Editing a nanobody against a MarR family regulator

The target is a DNA-binding transcriptional regulator of the MarR family, from Alphaproteobacteria. Its site is largely helical, with hydrophobic side chains lying among charged ones.

Target sequence: MSRGELMGALNRAMRDASGQGVLYSQAVAERLGINSTDLECLDVIVMRGPVAAGELARATGLTTGAITGVIDRLDRAGLARREHDPADRRKVMVRALPAIERRVAPLFKPMEQAALSALSPYDDKELALLLDFFVRAHEAAVAAMATLRAEPATSRTGKAGRAKSGAAKGDS

Starting nanobody: QVQLQESGGGLVQPGGSLRLSCAASGTDFRSIPDGWYRQAPGKERELVASIGRYLVKIYAESVEGRFTISRDNVKNTLYLQMNSLKPEDTAMYYCRDDRTNSWGQGTQVTVSS

Predicted structure:
């Protein structure tokens, strides 16, 4: 296999793995009766909570209005709850409920274990090589996202019928 | 930058318990410690436990069922509860924040009669 063919195959494999991860998360969200955005927000709440609604919006890139809907759906699903900040009753905090470890973690543990099992054929030198690649790929993706978001909207003549863009989904 | 400080190590008899703590300072919302590693004399550093997305916890086989990782987000502190300690658990224990590739200084755990 030529260098160019190998690099192309690696790029396709990386896109396929990323796409399958998205599909897996969508399937988990469906099982929990929430949407994918709700599940992404739940992860932030679990890892960082209790967290203010405004901080959650900032961390996820969602508007405060969208965050309100997310919290309502997570509350209805029994996965998160609003509470008042004892120090500031006007400040709404969001916390994950104890059921997360029972209801959500088991749905993701098989995927985590499968990923680790996929690494078992490799020796330490090969694992170090794989790690180097994924670290570089992640850093590149983060930089590309930052560039995309920093680019100002431009006025362009010649655009006919401007379509509204859908909600952006952030990469992990 | 993230600064990580481990504590809670010490000398304990076989079968005893210890609770390690890792306090993070200088962190922002995105940076919290997520893993415990250990290094015994003459051995390579190995993962002991990690906590990831949706509280999925991964343990080394040698500690599964005896050790429990947990996190207190209010105190920005990662914990490792170590029960049923064995001489083989003797090592320097380090916490890590994988996102910032930050390590603490370590805390010594010695299990000896």
């Amino acid at each position: 296999m030529s260098r160019g063919e190998l690099m192309g195959a690696l790029n396709r494999a990386m896109r396929d793995a990323s796409g399958q991860g998205v599909l897996y998360s969508q399937a988990v969200a469906e099982r929990l009766g929430i949407n994918s955005t709700d599940l992404e927000c739940l992860d932030v709440i679990v890892m960082r909570g209790p967290v203010a609604a405004g901080e959650l919006a900032r961390a996820t890139g969602l508007t405060t209005g969208a965050i309100t809907g997310v919290i309502d759906r997570l509350d209805r699903a029994g996965l998160a709850r609003r509470e008042h900040d004892p120090a500031d009753r006007r400040k709404v905090m969001v916390r994950a409920l104890p059921a997360i470890e029972r209801r959500v973690a088991p749905l993701f543990k098989p995927m985590e274990q499968a990923a680790l099992s996929a690494l078992s054929p490799y020796d330490d030198k090969e694992l170090a090589l794989l790690l180097d690649f994924f670290v570089r790929a992640h850093e590149a993706a983060v930089a590309a996202m930052a560039t995309l978001r920093a680019e100002p909207a431009t006025s362009r003549t010649g655009k006919a019928g401007r379509a509204k863009s859908g909600a952006a989904k952030g990469d992990s | 930058q993230v600064q990580l400080q481990e504590s809670g190590g010490g000398l304990v008899q076989p079968g005893g318990s210890l609770r390690l703590s890792c306090a993070a300072s200088g962190t922002d919302f995105r940076s919290i410690p997520d893993g415990w590693y250990r290094q015994a004399p003459g051995k390579e550093r190995e993962l002991v436990a990690s906590i990831g997305r949706y509280l999925v916890k991964i343990y080394a086989e040698s500690v599964e069922g005896r050790f429990t990782i947990s996190r207190d987000n209010v105190k920005n502190t990662l914990y490792l509860q170590m029960n049923s300690l064995k001489p083989e658990d003797t090592a320097m224990y380090y916490c890590r924040d994988d996102r910032t590739n930050s390590w603490g200084q370590g805390t010594q755990v010695t299990v000896s009669s």

Numbering runs sequentially along each chain, without antibody conventions. The binder's CDR2 loop makes most of the starting contacts, while CDR1 and the framework meet the target around Arg48. Every structure and change in binding described here is computed, not measured.

Candidate 1. Given tyrosine in place of both Asp28 and Arg53, the model expects diminished binding. The binder's Asp28 has no stable contact to lose, but Arg53 forms a salt bridge with target Asp43. The variant has no reliable pose, so the lost positive charge is only a plausible cause.

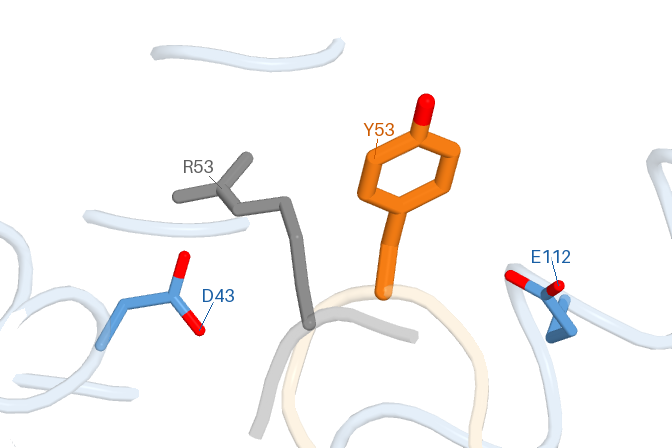
Tyrosine in place of Arg53, with target Asp43 and Glu112; close-ups show old side chains gray, new ones orange and target residues blue. Throughout, dashed lines are the polar contacts of just the one model drawn; the discussion ignores those that don't recur across predictions.

Candidate 2. With lysine in place of Arg30, phenylalanine in place of Gly52, proline in place of Tyr54 and glutamine in place of Asn101, predicted affinity stands far below that of the starting design. No dependable pose emerges. Of the replaced residues, Tyr54 does most, lying against target Leu39, Asp43, Val104 and Phe108. Proline probably cannot fill that space, though the edits are not separated here.

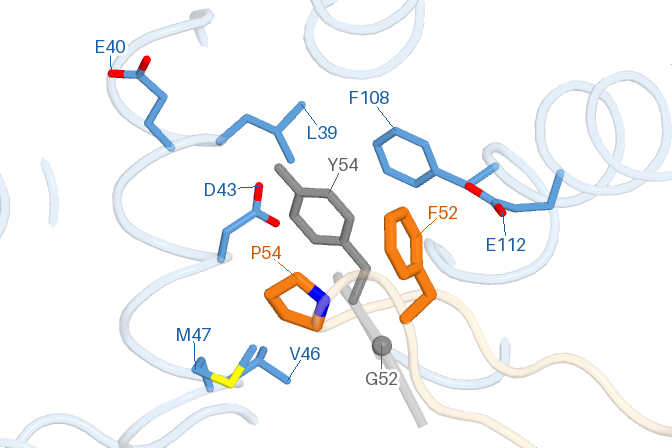
Proline in place of Tyr54 and phenylalanine in place of Gly52, with target Leu39, Asp43, Met47 and Phe108.

Candidate 3. The variant with phenylalanine in place of Tyr54 and glycine in place of Leu55 is predicted to bind about as well. Phe54 keeps the ring's packing and trades a hydrogen bond to the target's Leu39 backbone for a backbone hydrogen bond with Asp43. Gly55 only grazes target Val46, where leucine rests firmly. Opposing effects may cancel, and neither edit is kept.

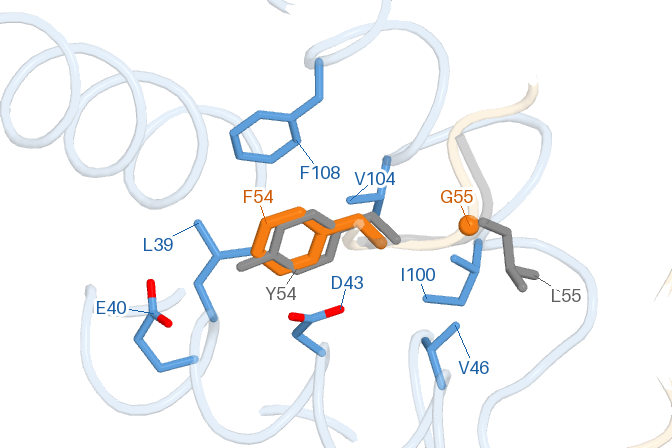
Phenylalanine in place of Tyr54 and glycine in place of Leu55, with target Leu39, Asp43, Val46 and Phe108.

Candidate 4. This carries tyrosine in place of Phe29, isoleucine in place of Arg53, aspartate in place of Tyr54 and leucine in place of Lys57. The computed verdict is a large loss, with no trustworthy pose. The edits remove the charges that pair with target Asp43 and Glu101, and put an acid where a ring fills a mostly hydrophobic pocket. Any of these could contribute.

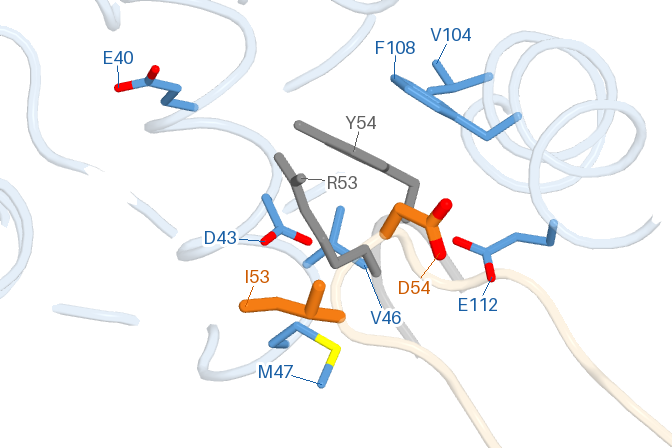
Aspartate in place of Tyr54 and isoleucine in place of Arg53, laid onto the earlier pose, with target Asp43, Val104 and Phe108.

Candidate 5. With aspartate in place of Ser31 and phenylalanine in place of Tyr54, the binder is predicted to bind more tightly. Position 31 makes no lasting contact in either form. Phe54 gives up tyrosine's hydrogen bond but adds target Leu42 to its packing, and binder Arg53 now lies against target Phe108. A nonpolar ring may suit the pocket better, although the edits arrive together. Both are carried forward.

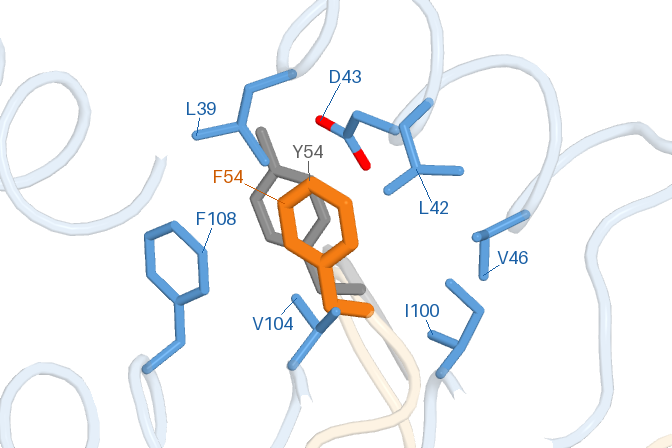
Phenylalanine in place of Tyr54, with target Leu39, Leu42, Val104 and Phe108.

Candidate 6. Given lysine in place of Arg30, phenylalanine in place of Gly52, proline in place of Phe54 and glycine in place of Leu55, expected binding is greatly diminished. The binder cannot be placed with confidence. Removing both the pocket ring and the side chain covering target Val46 strips away much hydrophobic surface, a likely but unproven explanation.

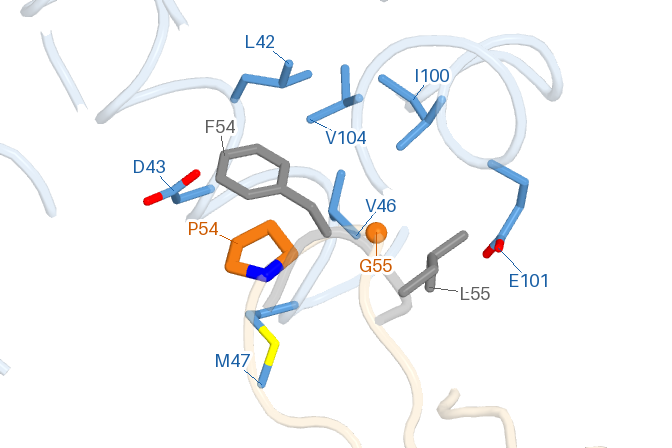
Proline in place of Phe54 and glycine in place of Leu55, with target Leu42, Val46 and Val104.

Candidate 7. With arginine in place of Val56 and asparagine in place of Lys57, predicted affinity falls far below that of the best design so far. The binder's Val56 nestles among target Ala105, Phe108, Lys109 and Glu112, while Lys57 pairs with target Glu101. Arginine may be too bulky, and asparagine cannot form a salt bridge, but no reliable pose distinguishes these explanations.

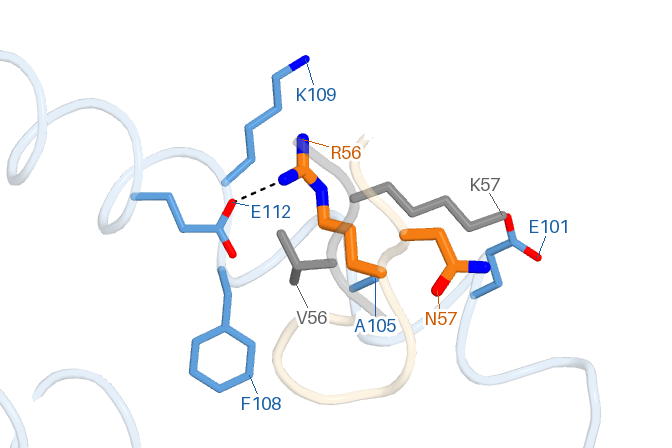
Arginine in place of Val56 and asparagine in place of Lys57, with target Glu101, Ala105, Phe108 and Lys109.

Candidate 8. The variant with only proline in place of Phe54 is predicted to bind far worse and has no convincing pose. Proline removes the aromatic ring and constrains the loop's backbone. Whichever matters more, this edit could by itself account for candidates 2 and 6, which therefore say little about their other edits.

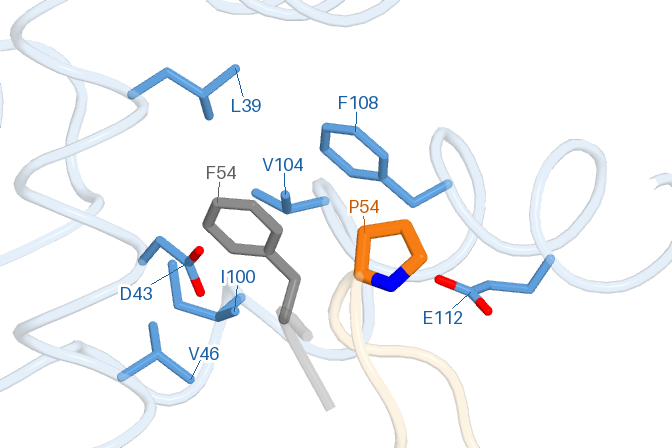
Proline in place of Phe54, laid onto the earlier pose, with target Leu39, Asp43, Val104 and Phe108.

Candidate 9. For lysine in place of both Arg30 and Arg99, the computed verdict is neutral. Lys30 rests against target Arg48, which the arginine only brushes, and position 99 has no steady partner either way. Both edits preserve charge, which may explain the indifference. Neither is kept.

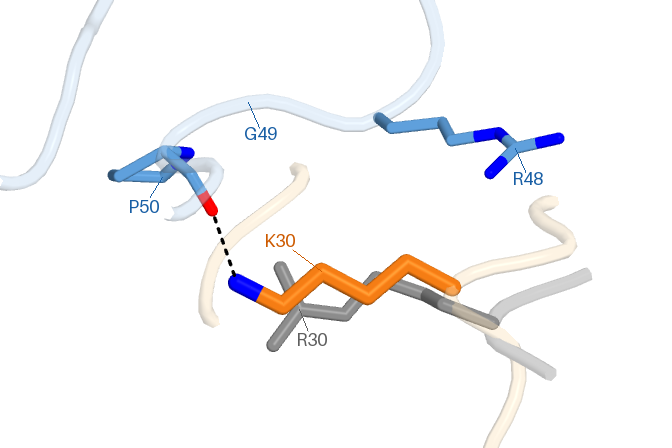
Lysine in place of Arg30, with target Arg48, Gly49 and Pro50.

Candidate 10. With serine in place of Gly52 and proline in place of Leu55, the binder is expected to bind much more loosely. Ser52 gains a hydrogen bond to target Glu112, but Pro55 lies against target Glu101 instead of Val46. Binder Asn73 also loses its hydrogen bond to the target's Gly49 backbone. Proline may distort the loop, though serine's share is unknown.

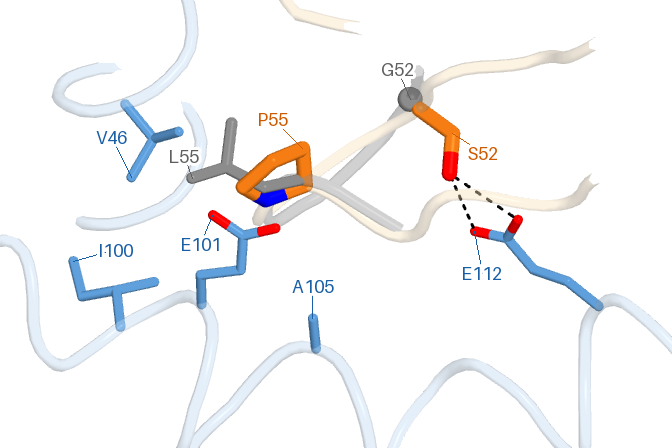
Proline in place of Leu55 and serine in place of Gly52, with target Val46, Glu101 and Glu112.

Candidate 11. Given phenylalanine in place of Gly52, the model expects improved binding. Where glycine makes no steady contact, the ring lies against target Glu112 and Leu116, and binder Phe54 gains a backbone hydrogen bond with Asp43. The binder's Arg53 loses its salt bridges to target Glu40 and Asp43 and now pairs with Glu112. The added packing apparently outweighs those losses, and the edit is carried forward.

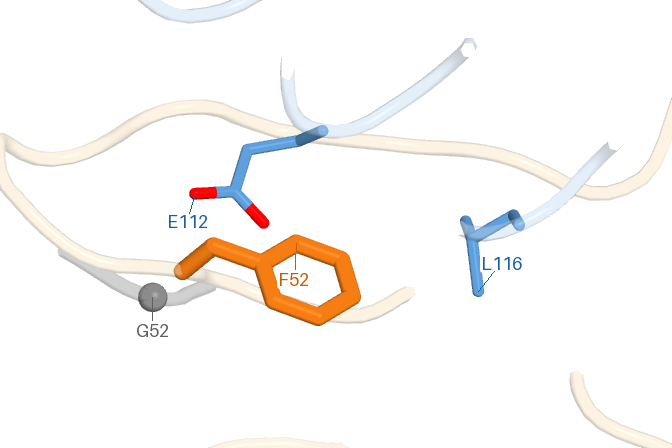
Phenylalanine in place of Gly52, with target Glu112 and Leu116.

Candidate 12. With asparagine in place of Arg30, leucine in place of Phe52, isoleucine in place of Arg53 and tyrosine in place of Phe54, predicted affinity stands far below that of the best design so far. Leu52 misses target Leu116, Ile53 cannot pair with Glu112, and Tyr54 loses Leu42. New hydrogen bonds from Asn30 and Tyr54 to the target's backbone seem not to compensate. No single edit can be blamed.

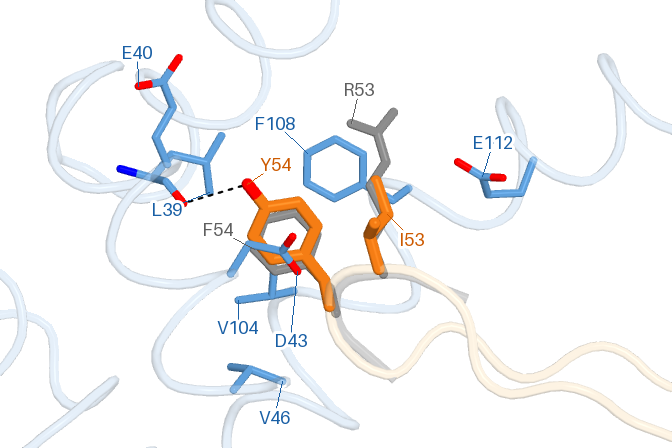
Tyrosine in place of Phe54 and isoleucine in place of Arg53, with target Leu39, Asp43, Phe108 and Glu112.

Candidate 13. The variant with serine in place of Asp31 and asparagine in place of Asp34 is predicted to bind about as well, and is set aside. Neither position holds a stable contact before or after. That Asp31 can be undone here suggests that Phe54 supplies the gain in candidate 5.

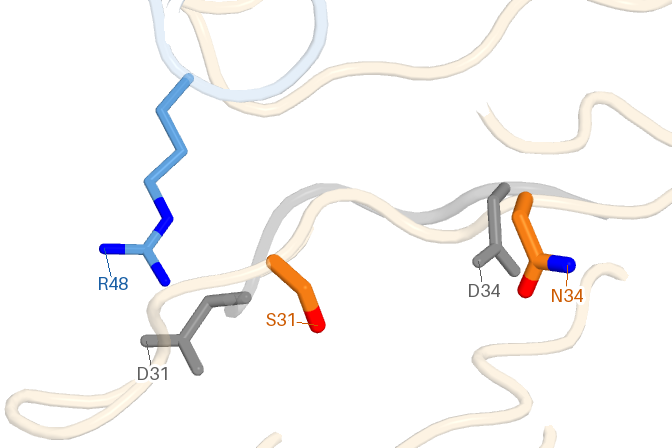
Serine in place of Asp31 and asparagine in place of Asp34, with target Arg48.

Candidate 14. For aspartate in place of Phe29, the computed verdict is neutral. The ring by now only skims target Arg48, and the aspartate sits near the like charge of target Glu55 with no evident penalty. The position seems peripheral, and the edit is not kept.

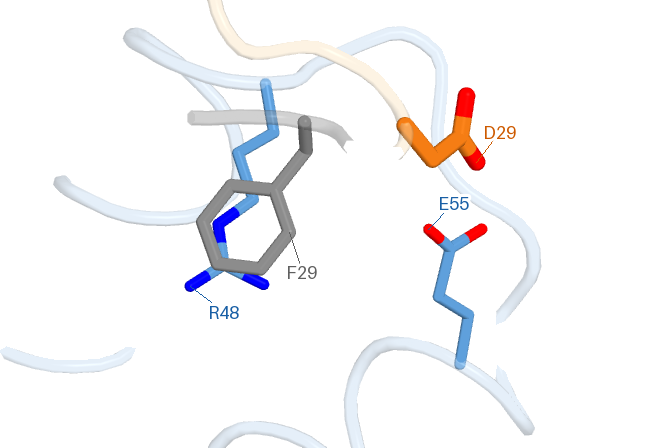
Aspartate in place of Phe29, with target Arg48 and Glu55.

Candidate 15. With leucine in place of Phe29, glutamate in place of Asp31, methionine in place of Leu55 and glutamine in place of Asn101, the binder is predicted to bind more tightly. Glu31, longer than aspartate, reaches target Met47 and forms a salt bridge with Arg48. Met55 still covers target Val46, Leu29 has no steady contact, and Gln101 just brushes target Leu131. Binder Ile51 also gains packing against Met47. The salt bridge is a plausible contributor, but no edit is isolated. All are carried forward.

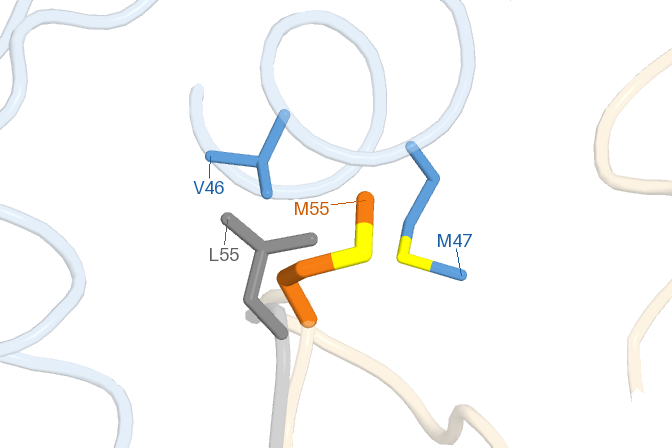
Methionine in place of Leu55, with target Val46 and Met47.

Candidate 15 is the best design overall, with a confidently modelled interface and predicted binding far better than at the start. It differs from the starting binder by Leu29, Glu31, Phe52, Phe54, Met55 and Gln101.

Final sequence: QVQLQESGGGLVQPGGSLRLSCAASGTDLREIPDGWYRQAPGKERELVASIFRFMVKIYAESVEGRFTISRDNVKNTLYLQMNSLKPEDTAMYYCRDDRTQSWGQGTQVTVSS

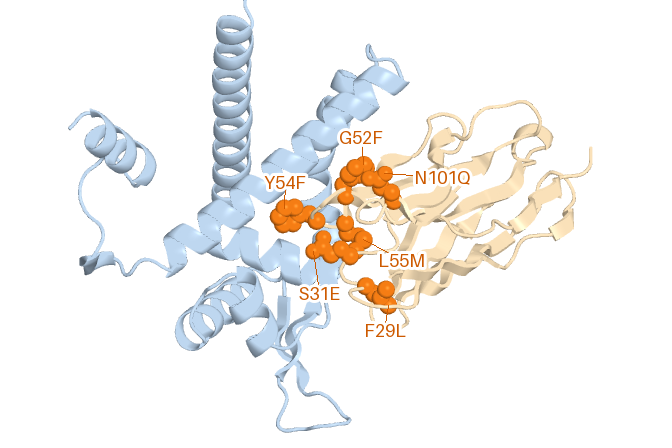
The final complex, with the target pale blue, the binder pale orange and side chains that differ from the start as orange spheres.

Against this target, the predictions favor a hydrophobic CDR2 bordered by complementary charges. Binder position 54 suits phenylalanine, filling the pocket of target Leu39, Leu42, Val104 and Phe108, and position 52 suits another ring reaching Leu116. The favored designs keep leucine or methionine at 55 over target Val46, compact valine at 56, and isoleucine at 58 beside Leu116. On less direct evidence, they favor positive side chains at 53 and 57, facing target Glu112 and Glu101, and glutamate at 31, facing Arg48.

The predictions argue most clearly against proline at binder position 54. Variants with proline at 55, aspartate at 54, no charge at 53, or arginine at 56 with asparagine at 57 also fare poorly, though always with edits combined. Hydrogen bonds gained at the expense of hydrophobic packing bring no predicted benefit here.